The target was a DOMON-like domain-containing protein from a Desulfobulbaceae bacterium.

Target sequence: MAEQFKSEDLVRSARHIFLLQRFRQEQDEDAPCLAITGSVRRQGDILFLQYRVSGDIGELVFSPPEGPGHRRHGLWQRSCFEAFLGVSGAGRYWEFNLAPCGDWNVYAFSGYREGMVEETAIGSLPTAFHVGDDEIWLDLQLDLRPLFRRGQVIEAGISAVMEHRDGGRSLWALSHQGPVADFHHRSGFQLAL

Starting binder: MLKTKKFKDKDGDPITVVFPDDFPDDKVSLYEYDDDDDDDSYFFVELKNKDGKKIIFPVVVKR

Predicted starting complex, target first:
Amino acid sequence: MAEQFKSEDLVRSARHIFLLQRFRQEQDEDAPCLAITGSVRRQGDILFLQYRVSGDIGELVFSPPEGPGHRRHGLWQRSCFEAFLGVSGAGRYWEFNLAPCGDWNVYAFSGYREGMVEETAIGSLPTAFHVGDDEIWLDLQLDLRPLFRRGQVIEAGISAVMEHRDGGRSLWALSHQGPVADFHHRSGFQLAL
Amino acid sequence: MLKTKKFKDKDGDPITVVFPDDFPDDKVSLYEYDDDDDDDSYFFVELKNKDGKKIIFPVVVKR
């Protein structure tokens, strides 16, 4: 009946291709040579987010998936990919934690590090994690409807924590604004989606 | 701080490259190639500053 009419002329949003910057001043002289890159795009109500870590990945500590991932607190203590999605013009934001093993969490904040609670509107957050010869990568497709309305502008910060075999870790973000790494600082939510 | 530069992919769809502000805009290049056996798109980004510092990184995006 109208099956061939269901397609719509979608306005294609821009893909943002980014390079994360390592925060200097930690155990940098012992850190492996790595690059973290990726892309993000909002198309309708779906956010497509990808991270790639390339270079000396044999020096990283991570666990690959062994089954469906679970919500888990404290993922940032180990290797963890992160995204921060803020409501434009407001202090409210969400922190997404995505571990290589598939475990995840989403926290809601009412303002800078304030009012942290687990976001119950998100009950699953499946990711795909891959290991290649000289790189690892993680993909997420996120349904934004539980958190955002169509047309609402999202300010995004992108970051990662990488644990190294020597016990150190490196902190990565789109940019670093001060003398310490601070992924929650709103000035780092520099992508408009 | 970050800067952006706008490009289009082979299909004409917009791409924004996000890069550190110590690279001049006219030294940012985007290259696209397809592997017809994959459903992904492949890009290189090349950034070159005034001092000759150069970063080239591959990016794969899900179609």

Every structure and binding outcome described here was computed rather than measured.

The first step was V60T, in binder strand 5, where the valine backbone hydrogen-bonded to target Q50. The variant was predicted to bind no differently. Threonine kept the bond, which did not involve the side chain, and the parent sequence was unchanged.

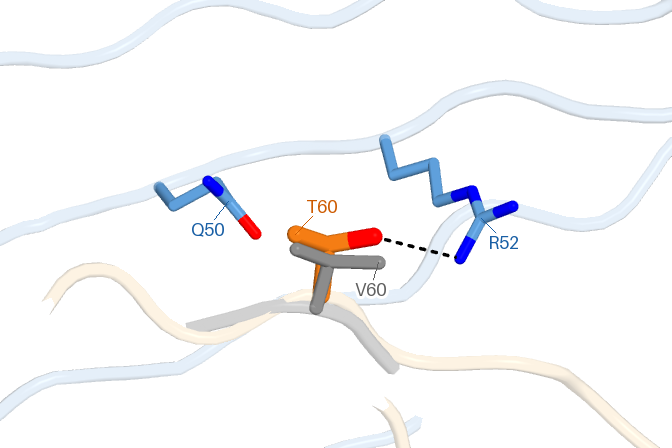
V60T near target Q50 and R52, with the old side chain gray, the new one orange and target residues blue. The close-ups each come from a single predicted structure, whose polar contacts are dashed; only those that persist from model to model count as bonds in the text.

Step 2 was T16V/F43E/V59I. Binder T16, in strand 2, paired its backbone with target R15 and I17 and rested against H16, while F43 and V59 packed on target I17. The modelled interaction was preserved. V16 and I59 kept those contacts, and E43 formed a salt bridge with target R15. Losses elsewhere, including binder D13's salt bridge to target R12, may have offset it. The edits were dropped.

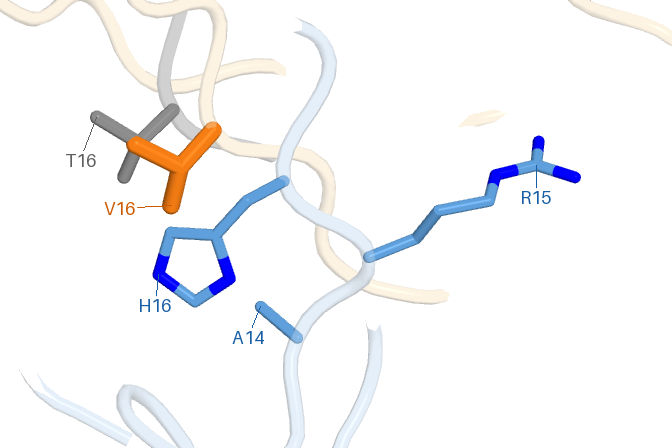
T16V beside target A14, R15 and H16.

Step 3 was M1T/V17S/F43V. Binder M1 grazed target Q177 and Q190, V17 grazed target I17, and F43 packed against that isoleucine. The swap was predicted to leave a weaker binder and was discarded. No reliable pose emerged, so no contact could explain the decline.

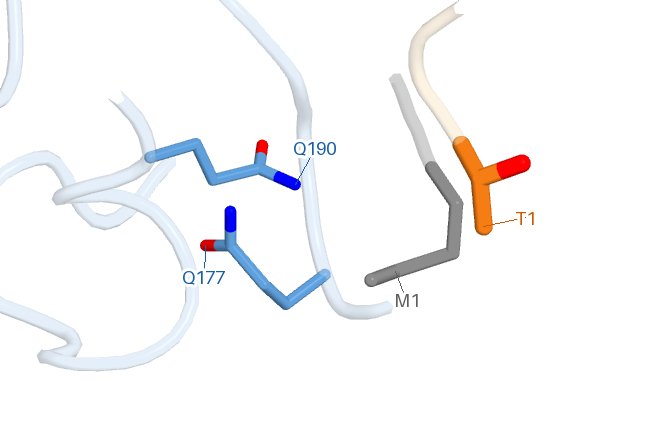
M1T near target Q177 and Q190.

Step 4, F23Y, altered a binder loop residue with no stable target contact. Binding was expected to hold. Tyrosine likewise stayed clear of the target, leaving its hydroxyl no partner there, and the edit was not kept.

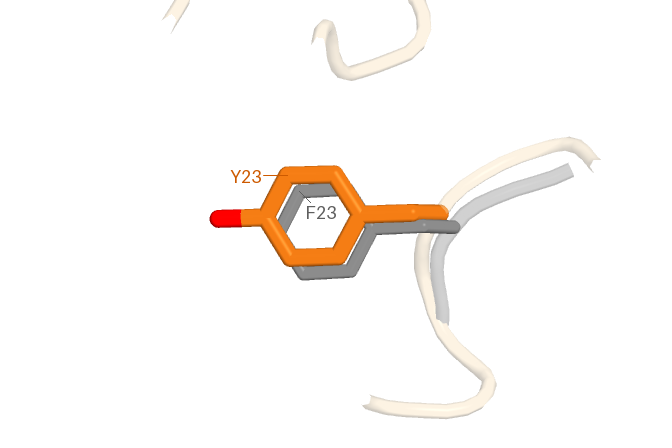
F23Y, with no target residue close enough to draw.

Step 5 was M1F/V18L/R63I. Binder V18 packed on target H16, F18 and L191 and paired with the I17 backbone, whereas M1 and R63 contributed little. Predicted binding stayed flat. L18 kept the packing and added a backbone bond to target L19, F1's backbone bonded to target Q21, and I63 brushed target R41. The added bonds brought no evident gain, and the parent sequence stood.

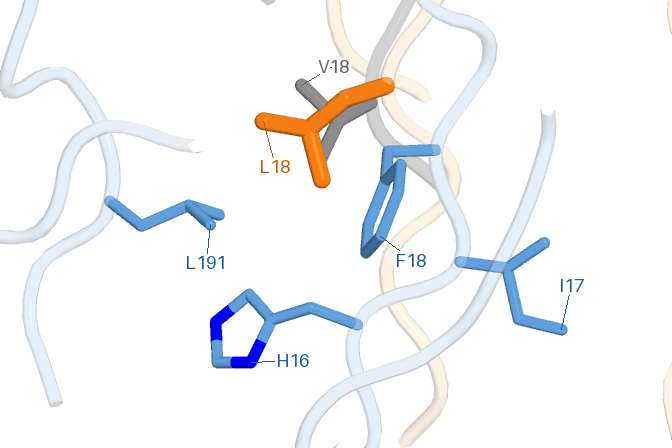
V18L among target H16, I17, F18 and L191.

Step 6 was I55K/F57I/K62Q. Binder F57 packed on target F18, L19 and T37, I55 grazed L19, and K62 grazed target R15 and Q50. The variant was predicted to be on par with the parent sequence and was set aside. I57 retained only T37, while K55 and Q62 made no lasting contact, suggesting that the aromatic ring was dispensable in this background.

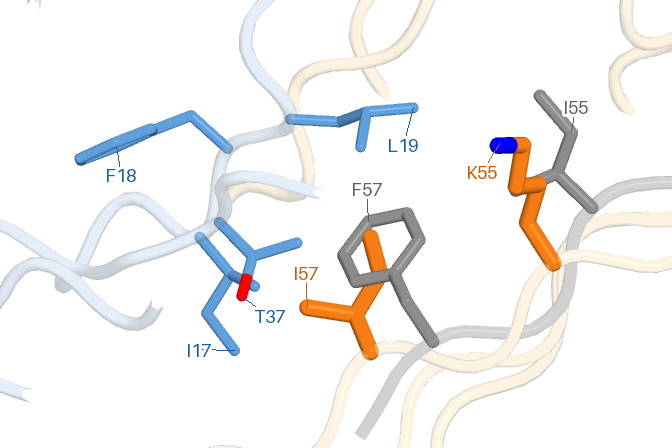
F57I and I55K near target I17, F18, L19 and T37.

Step 7 was P14A/T16S/V60P. Binder P14 packed on target A14 and bonded to the R15 backbone, while T16 lay against target H16 and V60 bonded to Q50. The interface was predicted to bind better, and this became the parent sequence. Binder A14 packed on target S13 and added a backbone bond to target A14, S16 hydrogen-bonded to H16, and P60 traded its bond for packing on Q50. Binder V45 also reached target I17, although the D13 salt bridge was lost. Replacing P14 freed a backbone amide, which may have helped strand pairing, but no edit was tested alone.

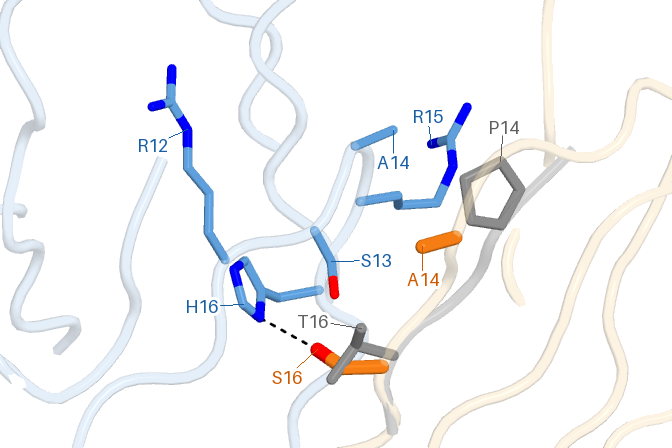
T16S and P14A along target R12 to H16.

Step 8 was L30Y/P60Y. Binder L30, in strand 3, lightly touched target I17, and P60 packed on Q50. The modelled interaction was weakened, and the edits were rejected. Y30 packed on I17, and Y60 both packed on and bonded to Q50, but the pose shifted and binder A14 lost its backbone bond to target A14. The larger rings may have displaced the binder.

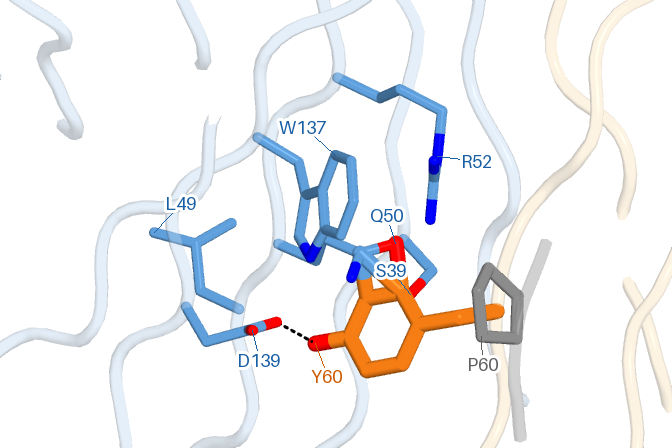
P60Y near target Q50, R52 and W137.

Step 9 tested V59I alone, at a strand 5 valine that packed on target I17. The swap was predicted to leave a weaker binder and was dropped. Isoleucine additionally reached target G38, but binder P58 lost its packing on target R52. The extra methyl group may have nudged the strand, although the same edit had shown no net cost among the changes of step 2.

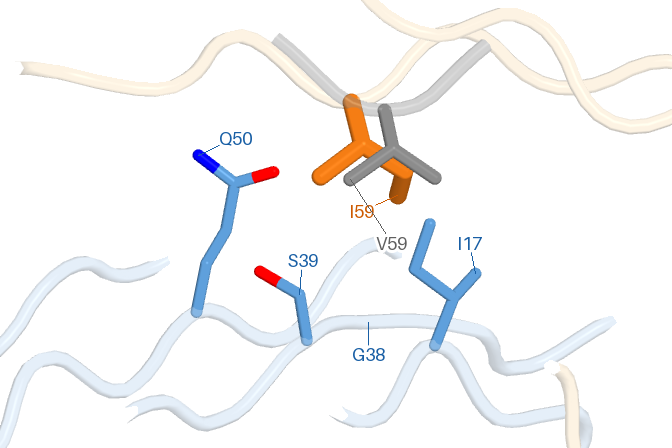
V59I near target I17, G38, S39 and Q50.

Step 10, P60F, replaced the binder proline resting on target Q50. Binding was expected to fall, so proline stayed. F60 restored the backbone bond to Q50 without packing on it, while binder A14 lost its contacts with target S13 and A14, and F57 left target I17. As with tyrosine, the bond apparently mattered less than a compact fit.

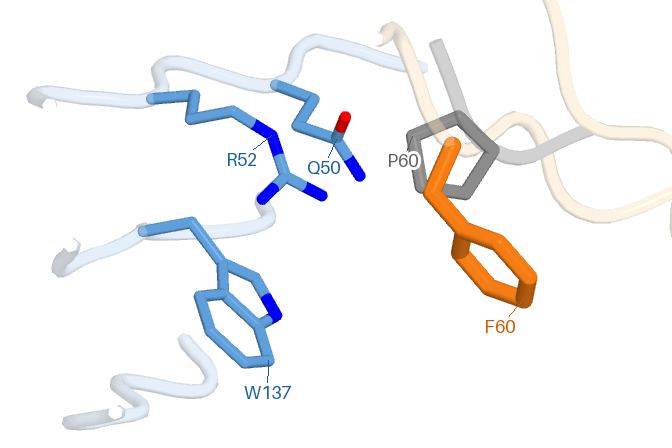
P60F near target Q50, R52 and W137.

Step 11 was A14Q/V17A/P60H. Binder A14 paired with the backbone of target A14 and R15, V17 grazed target I17, and P60 packed on Q50. Predicted binding went down sharply, and the variant was discarded. In a shifted pose, Q14 merely brushed R15, A17 still grazed I17, and H60 bonded to Q50. Lost strand pairing was a plausible cause, though position 60 had also changed.

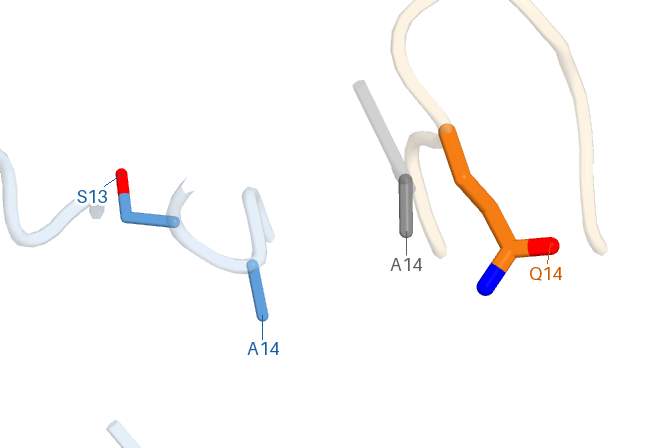
A14Q beside target S13 and A14.

Step 12, L2T, replaced a strand 1 leucine that packed on target L174 and Q190. The variant was predicted to be a better binder and became the parent sequence. Threonine packed on target L174 and S175 and hydrogen-bonded to Q190, while binder M1's backbone bonded to target Q21. A small hydroxyl-bearing residue probably suited this partly polar patch, outweighing binder A14's lost packing on target S13 and lost bond to target A14.

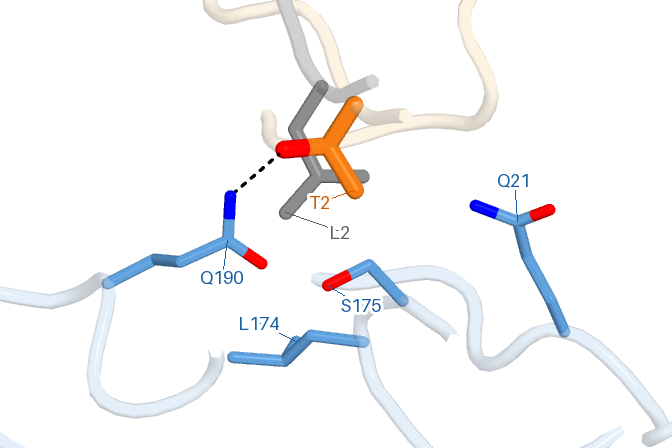
L2T among target Q21, L174, S175 and Q190.

Step 13 was I15R/P20F, both in binder strand 2, where I15 packed on target I17 and P20 on target L19 and Q21. The interface was predicted to bind far worse, and the edits were rejected. No dependable pose was found. A charge against hydrophobic I17, or a bulky ring replacing proline, could each have been responsible.

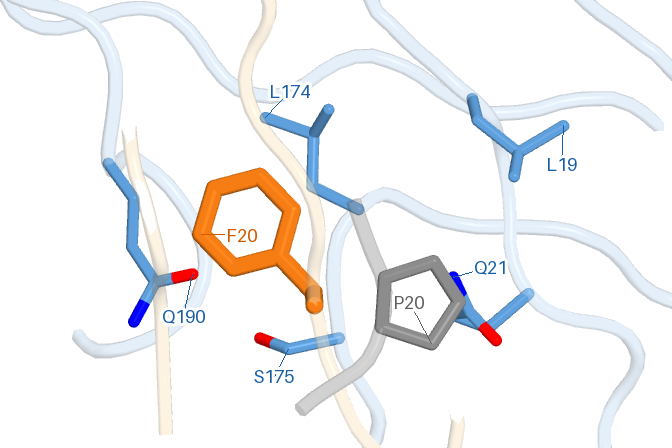
P20F near target L19, Q21, L174, S175 and Q190.

Step 14 was F57L/R63E. Binder F57 packed on target I17 and T37, while R63 had no stable contact. The modelled interaction was greatly weakened, and neither edit was kept. L57 held both contacts and added target L19, and E63 brushed target R41 and Q43. However, the pose shifted, breaking binder A14's backbone bond to target R15 and V45's packing on I17. Since isoleucine had earlier been tolerated at 57, the ring's loss could not simply be blamed.

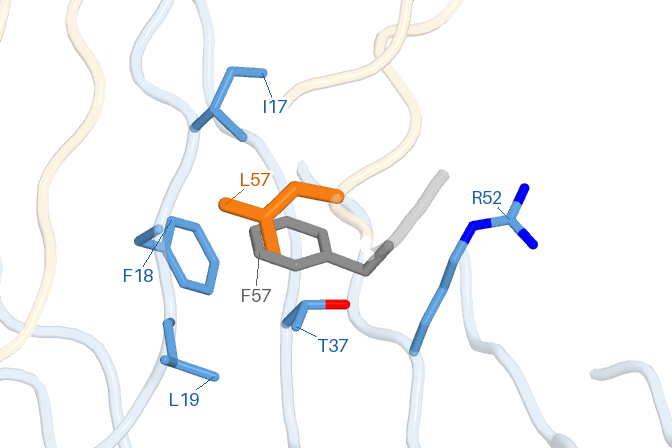
F57L among target I17, F18, L19, T37 and R52.

Step 15 was F23Y/R63K, at binder loop positions that lacked stable target contacts. The swap was predicted to leave a stronger binder, and it became the parent sequence. Y23 grazed target L19, K63 remained unengaged, and binder P60 again packed on target Q50. These small changes did not clearly explain the gain, and F23Y alone had been neutral in the starting binder.

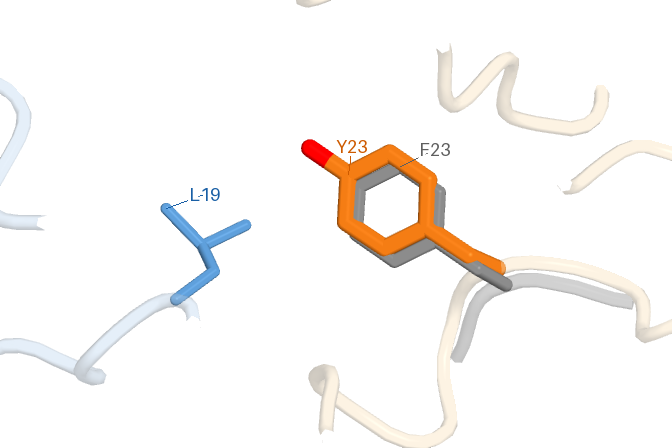
F23Y near target L19.

Step 16 was V45P/L47Q/I55R. Binder V45, in strand 4, packed on target I17, while L47 and I55 grazed target L19. Binding was expected to fall steeply, and the edits were discarded. The pose shifted, with P45 losing contact, Q47 brushing target C33 and A35, and R55 forming a salt bridge with target D134. Binder I15, S16 and V18 lost contacts with target I17, H16 and F18, respectively. Proline may have distorted the strand, or the polar replacements may have ill suited this hydrophobic face.

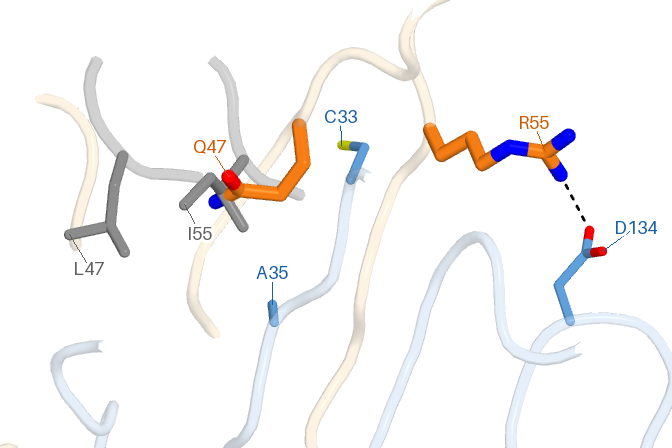
I55R and L47Q near target C33, A35 and D134, with the old binder laid onto the new pose.

The best design carried L2T/P14A/T16S/F23Y/V60P/R63K and was predicted, with a confident interface, to bind far better than the starting binder.

Final binder: MTKTKKFKDKDGDAISVVFPDDYPDDKVSLYEYDDDDDDDSYFFVELKNKDGKKIIFPVPVKK

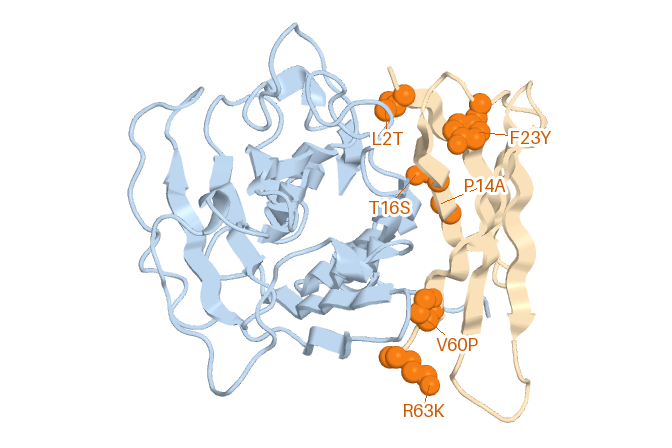
The final complex, with the target pale blue, the binder pale orange and side chains differing from the start as orange spheres.

The predictions favored a binder that paired its backbone, through positions 14, 16 and 18, with the target strand from R15 to L19. Small residues suited 14 and 16, with serine bonding to target H16. Hydrophobic binder residues I15, V45, F57 and V59 surrounded target I17, and V18 covered target F18 and L191. At the margins, threonine was favored at 2 for target Q190, and proline at 60 for target Q50 and W137, while binder P20 rested on target L19 and Q21 and binder D13 formed a salt bridge with target R12.

The predictions argued against aromatic residues at 60 and against enlarging V59 once P60 was present. Less certainly, because these edits came in combinations, they disfavored charge at 15, bulk at 14 or 20, and proline at 45. An added salt bridge or hydrogen bond did not improve predicted binding when the strand pairing or hydrophobic packing was disturbed.